Mutating a minibinder against a cotton X8 domain protein

The site on this X8 domain-containing protein from Gossypium poses a mixed chemical problem. Positively charged lysines sit beside exposed hydrophobic side chains and loops with accessible backbone groups. A binder has to cover the greasy parts while compensating any polar group it takes out of water. Every structure and outcome here is a computational prediction, and none has been checked by experiment.

Target sequence: MKPGQPLPKPVQPMPSPPADNAKKFCVPKPEATDAQLQNNLDYACGQGIDCRPIQAGGVCVEPATVRSRAAFAMNSYFKSKLGVDSACDFGGTGQLTTVDPSYGNCRYV

Starting binder, 81 residues: GEEGDEDMELSPEDERMMEYIISQPIFSEEHYQEMMREFEAQLADPNKSEEELEETRFLMRLLRIAYRRWLRRQRRRRRSQ

Modelled complex:
């Protein structure tokens, strides 16, 4: 029966190994403000993740919004911590997703 | 080694993740120890499901492999000086 199968939708974009260990990403919550996200961006890049993709000439520089740049930086920081859930908190402004936020040549790890 | 790290059947994705992490400027002895402390705290959290605990154990194993690989690279750099 296809109707009433909510599980296939959440995992479709990330075919998992049999253990269903879907890849997680860290992205901003919808309610996070630009000021919060700028702080997150500055923190992550200042900690030493590779922010070149969101800098001039980088493949993630577009769209040129603080939200898009912060999403990349927050996820890079989260992955630099091997995806431990607390690394996505960012003072309550981050959220976990299994939807791959990559676009074009901007590939999230 | 401990847990047979170099013998693990890592997916290409896991290999890529390990290489990514140890290539980041943030990765250091302190960064490794902080991550291990956070994973250990998760293992002690009574609100974690068994699935979450198994994921944490896998990530700790992956982190140990990454750390040893990073240490080997640090020793090679010193030897090349």
């Amino acid at each position: 029966m296809k109707p009433g199968q909510p599980l296939p939708k959440p995992v479709q974009p990330m075919p998992s190994p049999p253990a269903d260990n879907a890849k997680k990403f860290c992205v901003p919550k919808p309610e996070a403000t630009d000021a919060q996200l700028q702080n997150n961006l500055d923190y992550a890049c200042g900690q030493g993740i590779d922010c070149r993709p969101i800098q001039a000439g980088g493949v993630c520089v577009e769209p040129a919004t603080v939200r898009s740049r912060a999403a990349f930086a927050m996820n890079s920081y989260f992955k630099s911590k091997l995806g431990v859930d607390s690394a996505c908190d960012f003072g309550g402004t981050g959220q976990l997703t299994t939807v791959d936020p990559s676009y074009g040549n901007c590939r999230y790890v | 080694g401990e847990e047979g790290d170099e013998d693990m059947e890592l997916s290409p994705e896991d290999e890529r993740m390990m290489e990514y992490i140890i290539s980041q400027p943030i990765f250091s002895e302190e960064h490794y120890q902080e991550m291990m402390r956070e994973f250990e705290a998760q293992l002690a959290d009574p609100n974690k499901s068994e699935e979450e605990l198994e994921e944490t154990r896998f990530l700790m194993r992956l982190l140990r492999i990454a750390y040893r690989r990073w240490l080997r690279r640090q020793r090679r750099r010193r030897r090349s000086q």

In the starting model, binder helix 2 lies against target Lys23, Ser76, Lys79 and Val109. The following loop runs along target Gln47 to Asp50, with a backbone hydrogen bond between binder Ile26 and target Gly48. Helices 3 and 4 meet target Lys24, Lys81, Leu82 and Val84. All mutations are in the binder, and each mutant is compared with the running best, initially this design.

Mutant 1. The E13A, M35F variant is built from the running best and is predicted to be a far weaker binder. Glu13 in helix 2 forms a salt bridge with target Lys23, and Met35 in helix 3 rests against target Lys81 and Leu82. Alanine removes the charge, while phenylalanine puts a rigid ring in place of a flexible chain. The mutant has no reliable binding pose, and either change could be responsible.

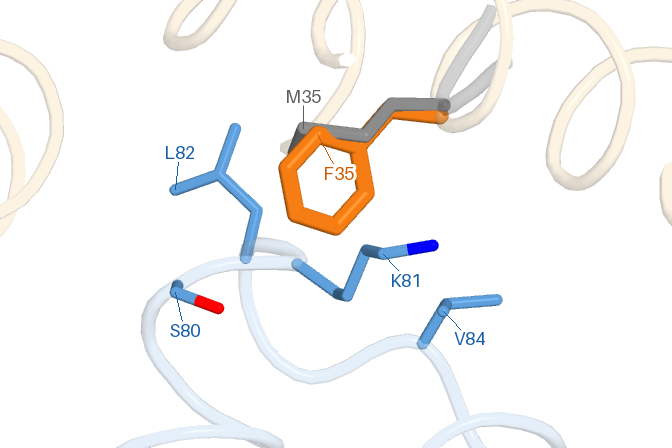
M35F laid onto the earlier pose near target Lys81, Leu82 and Val84, with the old side chain gray, the new one orange and target residues blue. Each close-up shows one of several predicted models, with close polar atoms joined by dashes; the description keeps to bonds found in a majority of the models.

Mutant 2. Introducing Y20R and L59F sharply decreases predicted affinity. Tyr20 in helix 2 hydrogen-bonds to target Ser76 and lies against Lys79 and Val109, while Leu59 in helix 4 only grazes target Leu82. Arginine may be unwelcome beside a lysine, or the new phenylalanine may be too bulky. The modelled placement is too uncertain to tell.

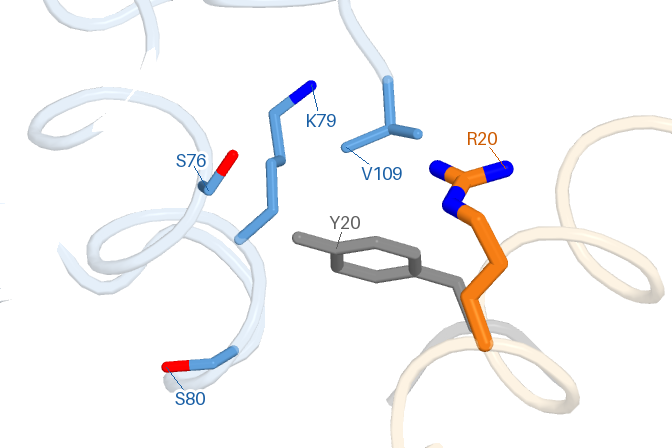
Y20R laid onto the earlier pose near target Ser76, Lys79 and Val109.

Mutant 3. Following F39M and L59I, the modelled complex is much less stable. Phe39 in helix 3 originally covers target Leu82 and Val84, and Leu59 just reaches Leu82. Both replacements remain hydrophobic, yet no dependable pose emerges. Shape may matter here, since methionine lacks the flat ring and isoleucine branches closer to the backbone.

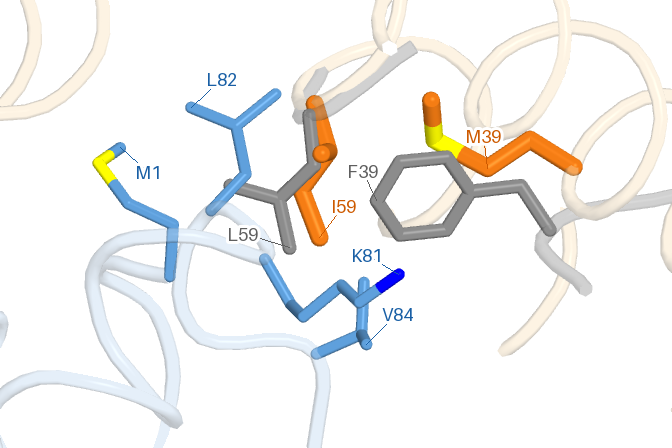
F39M and L59I with target Lys81, Leu82 and Val84.

Mutant 4. Summary for N47S with L59K: a predicted improvement. Binder loop position 47 has no lasting contact with the target as either residue. Lys59 turns leucine's marginal touch into packing against target Leu82 and hydrogen bonds to the backbone of Leu82 and Gly83. Lysine suits such a loop, offering a hydrocarbon stem for the side chain and an amino group for backbone carbonyls. The contacts point to L59K, although this pair does not isolate it. Both mutations enter the running best.

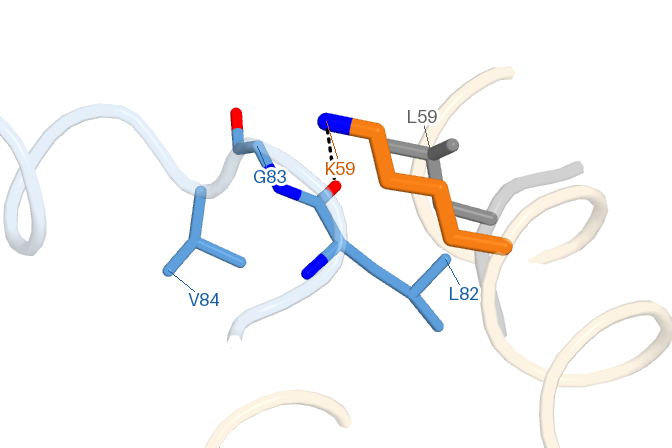
L59K with target Leu82, Gly83 and Val84.

Mutant 5. The M17A, K59M variant is expected to bind far more weakly than the running best. Met17 in helix 2 lies against target Lys79 and Val109, and alanine keeps neither contact. Met59 still meets target Leu82 but cannot donate lysine's hydrogen bonds. Binder Ile21 picks up a contact with target Ser80, apparently too little to offset losses in two places.

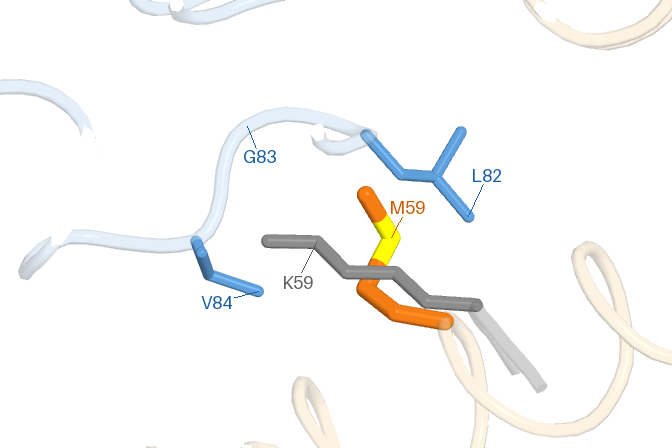
K59M with target Leu82, Gly83 and Val84.

Mutant 6. Introducing R16E and E34R lowers computed affinity. Arg16 in helix 2 sits close to the like charge of target Lys23. Glutamate removes that repulsion but finds no steady partner. In helix 3, Arg34 replaces a salt bridge to target Lys81 with a new pairing of positive charges, a plausible cost. Elsewhere, binder Pro25 gains contact with target Ile49, but Met17 leaves target Lys79, and Tyr20 and Lys59 lose their bonds to the target backbone at Ser76 and Gly83, respectively.

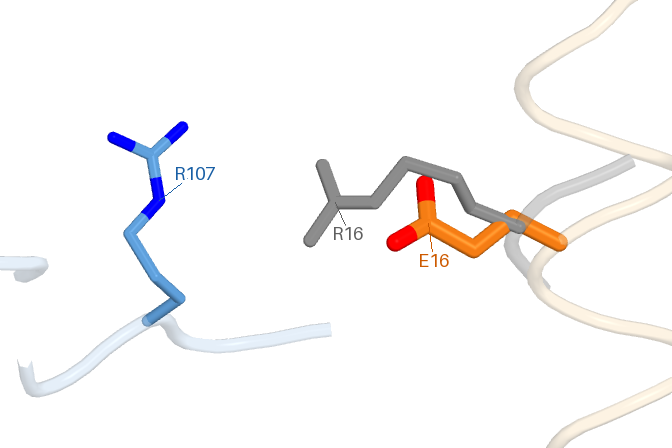
R16E with target Arg107.

Mutant 7. Following R16E and I21W, the complex is predicted to be about equally stable. Glu16 again removes the repulsion with target Lys23 without forming a lasting contact. Trp21 in helix 2 keeps isoleucine's packing against target Leu82 and adds a hydrogen bond to the Lys79 backbone, while binder Met35 reaches target Val84. The contacts do not explain why these additions bring no net gain. The running best stays.

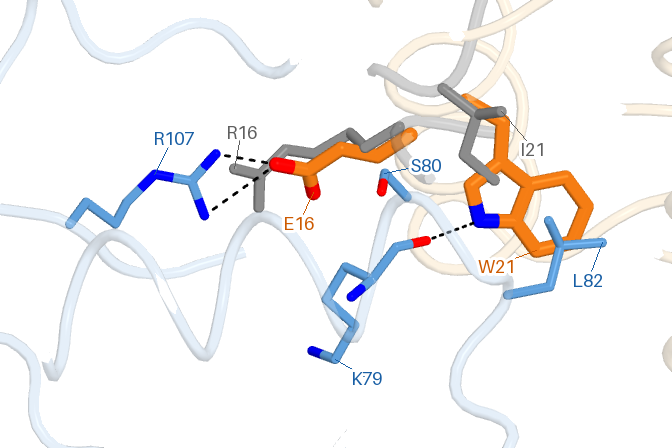
I21W and R16E with target Lys79, Ser80, Leu82 and Arg107.

Mutant 8. Summary for P25L: a large predicted setback. Pro25 sits against target Gly48, immediately before the backbone hydrogen bond made by binder Ile26. With leucine, the binder cannot be placed with confidence. Proline restricts backbone rotation, so it probably holds this loop in a shape that matches the target, something extra hydrophobic bulk cannot do.

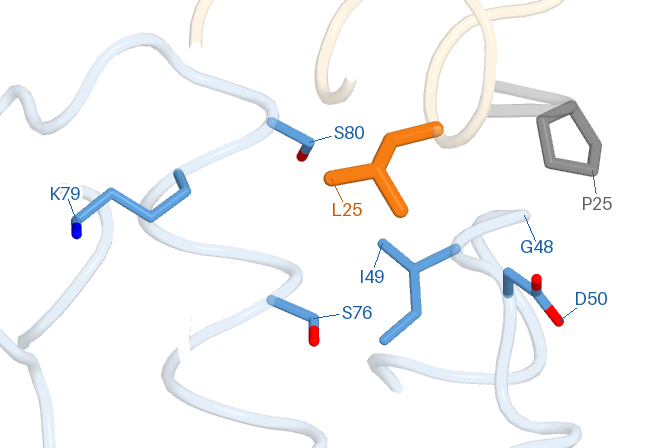
P25L laid onto the earlier pose near target Gly48, Ile49 and Asp50.

Mutant 9. Built from the running best, the Y20H, K59L variant is a much weaker binder in the prediction. His20 retains tyrosine's hydrogen bonds to target Ser76 and its packing against Ser76, Lys79 and Val109. Leu59 loses both backbone hydrogen bonds and scarcely reaches target Leu82. Binder Glu55 also loses its salt bridge to target Lys24, and Met17 moves from target Lys79 to Leu82. The visible damage centers on helix 4, though the smaller, more polar histidine may contribute.

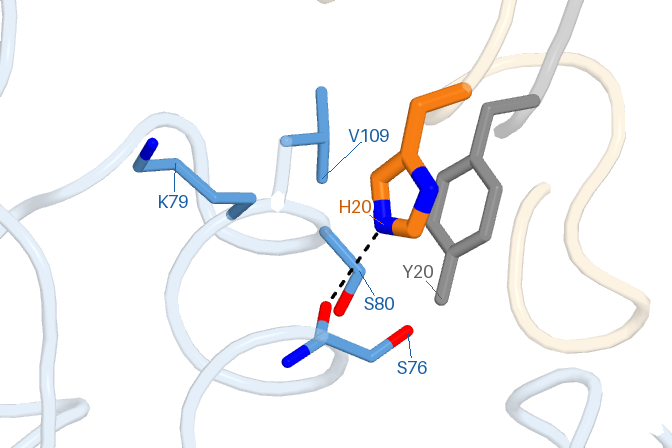
Y20H with target Ser76, Lys79 and Val109.

Mutant 10. Introducing Y20F increases predicted affinity. Removing the hydroxyl eliminates the hydrogen bonds to target Ser76, while the ring stays against Ser76, Lys79 and Val109. Binder Met35 and Phe39 also lose contact with target Leu82, so the gain comes despite lost interactions. One reading is that this spot favors a nonpolar ring, and the hydroxyl's bonds do not repay the cost of taking it out of water. That fits the poor showing of the arginine and histidine mutants, though each carries a second mutation. Y20F joins the running best.

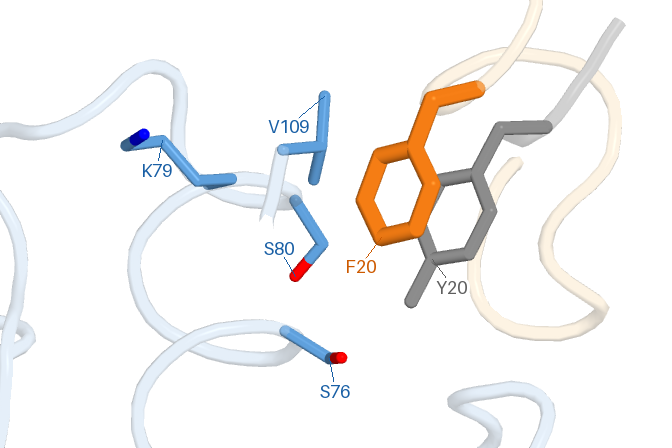
Y20F with target Ser76, Lys79 and Val109.

Mutant 11. Following K59L, the computed complex is less stable. The hydrogen bonds to the backbone of target Leu82 and Gly83 disappear, leaving a glancing contact with Leu82. The pose shifts, and binder Met17, Met35 and Phe39 all settle against Leu82 without making up the difference. Because Ser47 remains, this reversion isolates the benefit of Lys59, most likely from a polar tip that reaches the target backbone.

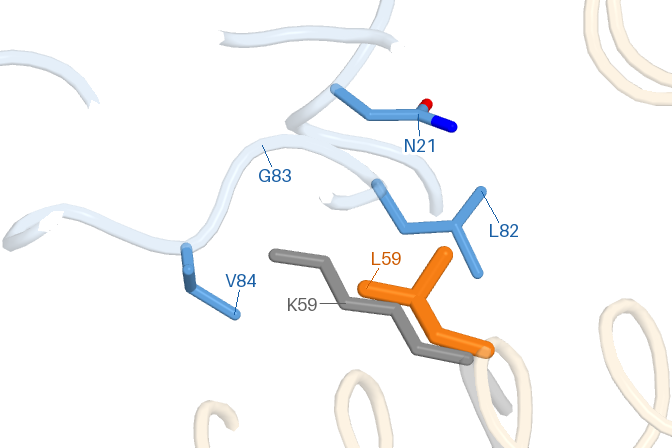
K59L with target Leu82, Gly83 and Val84.

Mutant 12. Summary for Q24E with P25V: a major setback in predicted binding. In the running best, loop residue Gln24 hydrogen-bonds to the backbone of target Asp50, and Pro25 touches Gly48. Glutamate brings a negative charge toward that aspartate, and valine removes proline's constraint. The mutant yields no trustworthy pose, and the two effects cannot be separated.

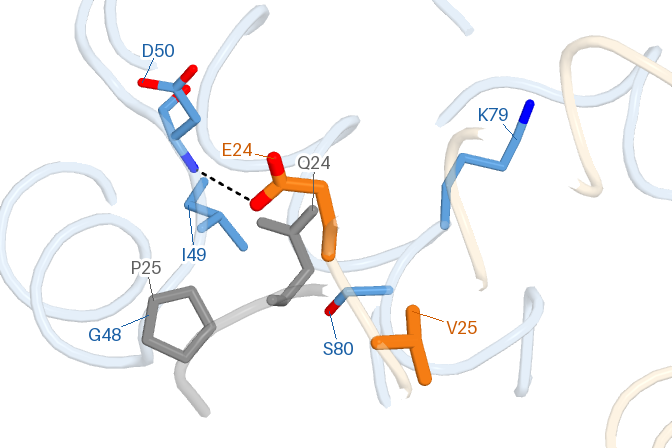
Q24E and P25V laid out with target Gly48, Ile49 and Asp50.

Mutant 13. The Q24T variant of the running best is modelled as a far weaker binder. Its position on the target is uncertain even with Pro25 intact. Threonine is polar but shorter and branched, so it probably cannot reproduce glutamine's bond to the target Asp50 backbone. Together with the glutamate mutant, this suggests a need for both reach and a neutral amide.

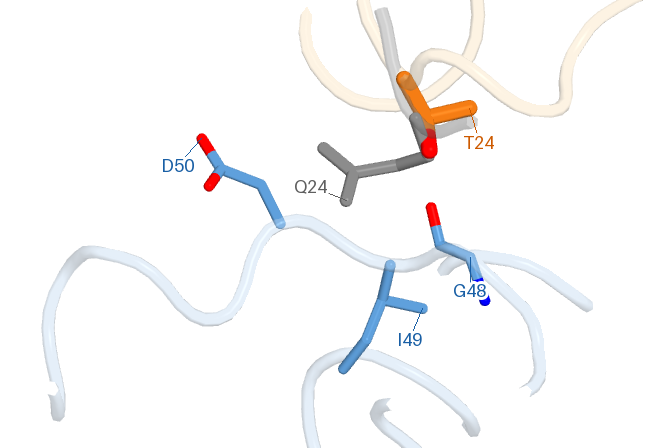
Q24T with target Gly48, Ile49 and Asp50.

Mutant 14. Introducing F58N leaves predicted affinity essentially unchanged. Phe58 in helix 4 rests on target Met14 and Pro17, in the proline-rich N-terminal stretch, whereas asparagine makes no persistent contact. That stretch may be too mobile to offer much as an anchor. The running best keeps Phe58.

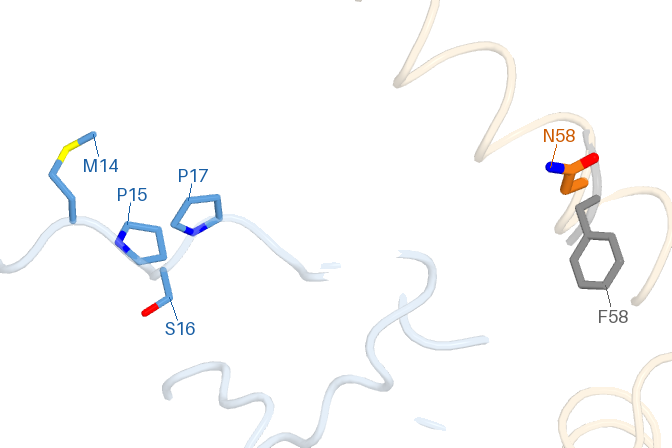
F58N with target Met14, Pro15, Ser16 and Pro17.

Mutant 15. Following R16E and I21A, the complex is predicted to be more stable. Where Arg16 faced target Lys23 with a like charge, Glu16 now forms a salt bridge and also touches target Val109. Position 21 trades contact with target Leu82 for Ser80, and the pose shifts. Binder Met17 and Met35 gain Leu82, and Glu38 bridges to target Lys81. Meanwhile binder Glu13 loses its salt bridge to Lys23, and Lys59 its bond to target Gly83. Glu16 finds no partner alongside Ile21 or Trp21 in earlier mutants, so the small alanine may let helix 2 reseat. Neither mutation is tested alone, and both are carried forward.

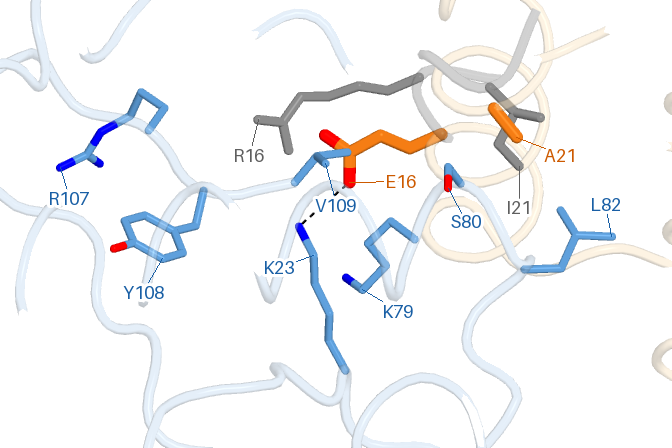
I21A and R16E with target Lys23, Ser80, Leu82 and Val109.

Mutant 16. Summary for E13D with M35L: a neutral change in the prediction. Asp13 keeps the negative charge and touches target Lys23 as Glu13 does. Leu35 holds on to target Lys81 but loses Leu82, perhaps tolerably because other binder residues cover it. These conservative substitutions are not kept.

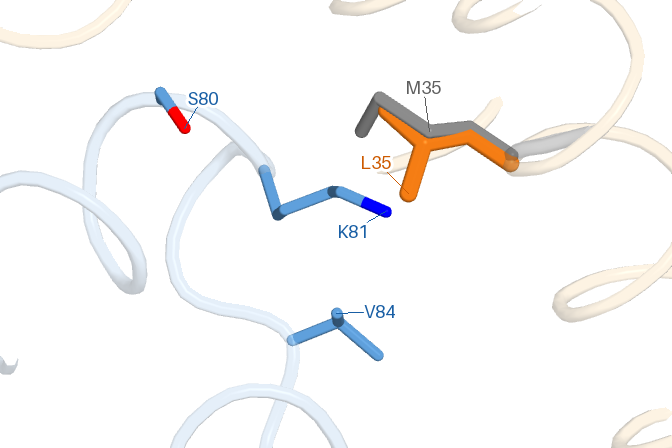
M35L with target Ser80, Lys81 and Val84, the old binder laid onto the new pose.

Mutant 17. The T56I variant is computed to bind about as strongly as the running best. Neither side chain at this helix 4 position engages the target steadily, so the added hydrophobicity has nothing to cover. Binder His31 loses its hydrogen bond to the target Ser80 backbone with no evident penalty. Thr56 stays.

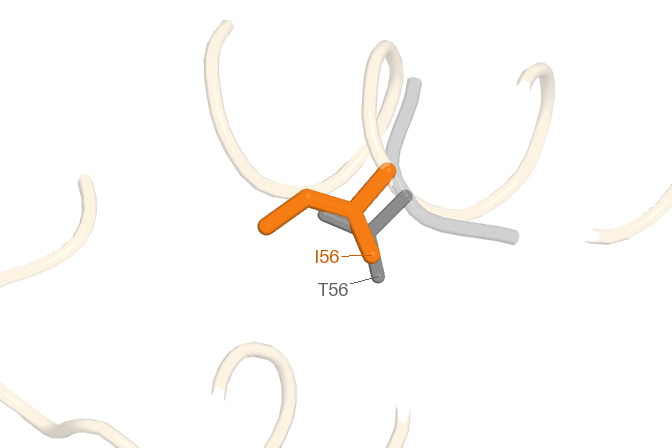
T56I, with no target residue close enough to be drawn.

Mutant 18. Introducing Q42L and E54A makes little difference to expected affinity. Gln42 in helix 3 skims target Val84 and Ser86, and leucine only brushes Val84. Position 54 in helix 4 has no regular target contact before or after. Both appear too peripheral to matter, and neither mutation is kept.

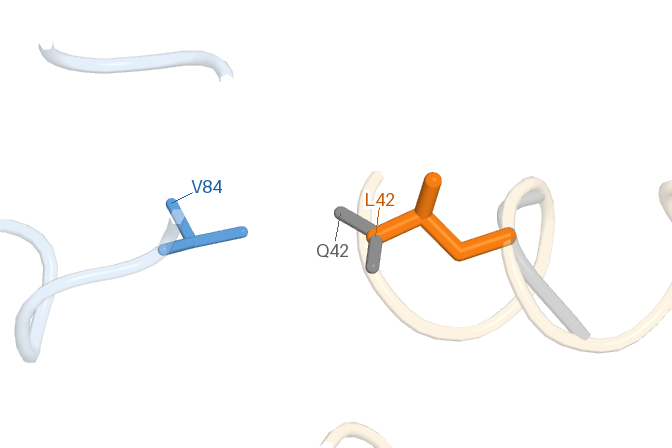
Q42L with target Val84, the old binder laid onto the new pose.

The overall best is mutant 15, which carries R16E, Y20F, I21A, N47S and L59K. It is predicted to bind far better than the starting design, with a confidently modelled interface.

Final binder: GEEGDEDMELSPEDEEMMEFAISQPIFSEEHYQEMMREFEAQLADPSKSEEELEETRFKMRLLRIAYRRWLRRQRRRRRSQ

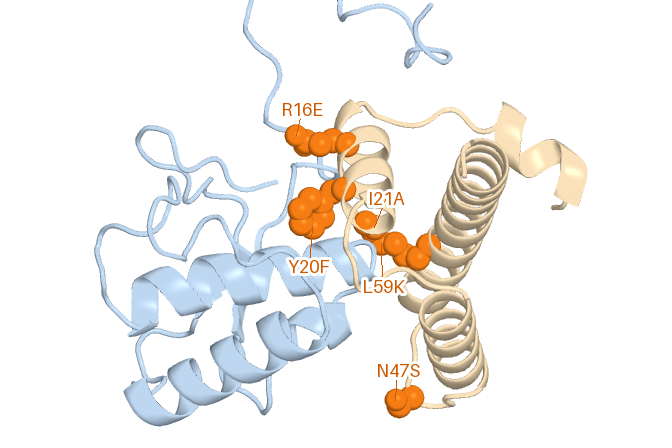
The whole final complex, with the target pale blue, the binder pale orange and side chains that differ from the start as orange spheres.

The predictions favor a binder that engages the target's backbone in two places. Along target Gln47 to Asp50, they favor glutamine at binder position 24 and proline at 25, next to the backbone pairing of Ile26. At the target Leu82 loop, they favor lysine at 59, which combines reach with hydrogen-bond donation.

Between these anchors, the preferred side chains are mostly nonpolar. Phe20 covers target Ser76, Lys79 and Val109, while Met17, Met35, Leu62 and Leu63 surround target Leu82, and Phe39 meets target Val84. Acidic residues at binder positions 16, 38 and 55 complement target Lys23, Lys81 and Lys24, with Glu16 favored in combination with a small residue at 21.

The changes to avoid, on these predictions, are replacing Gln24 or Pro25 and putting a purely hydrophobic residue at 59. Paired mutants also caution against a polar residue replacing the ring at 20, trimming Met17, and positive charge facing target Lys81. The substitutions tried at binder positions 42, 54, 56 and 58 offer no predicted gain.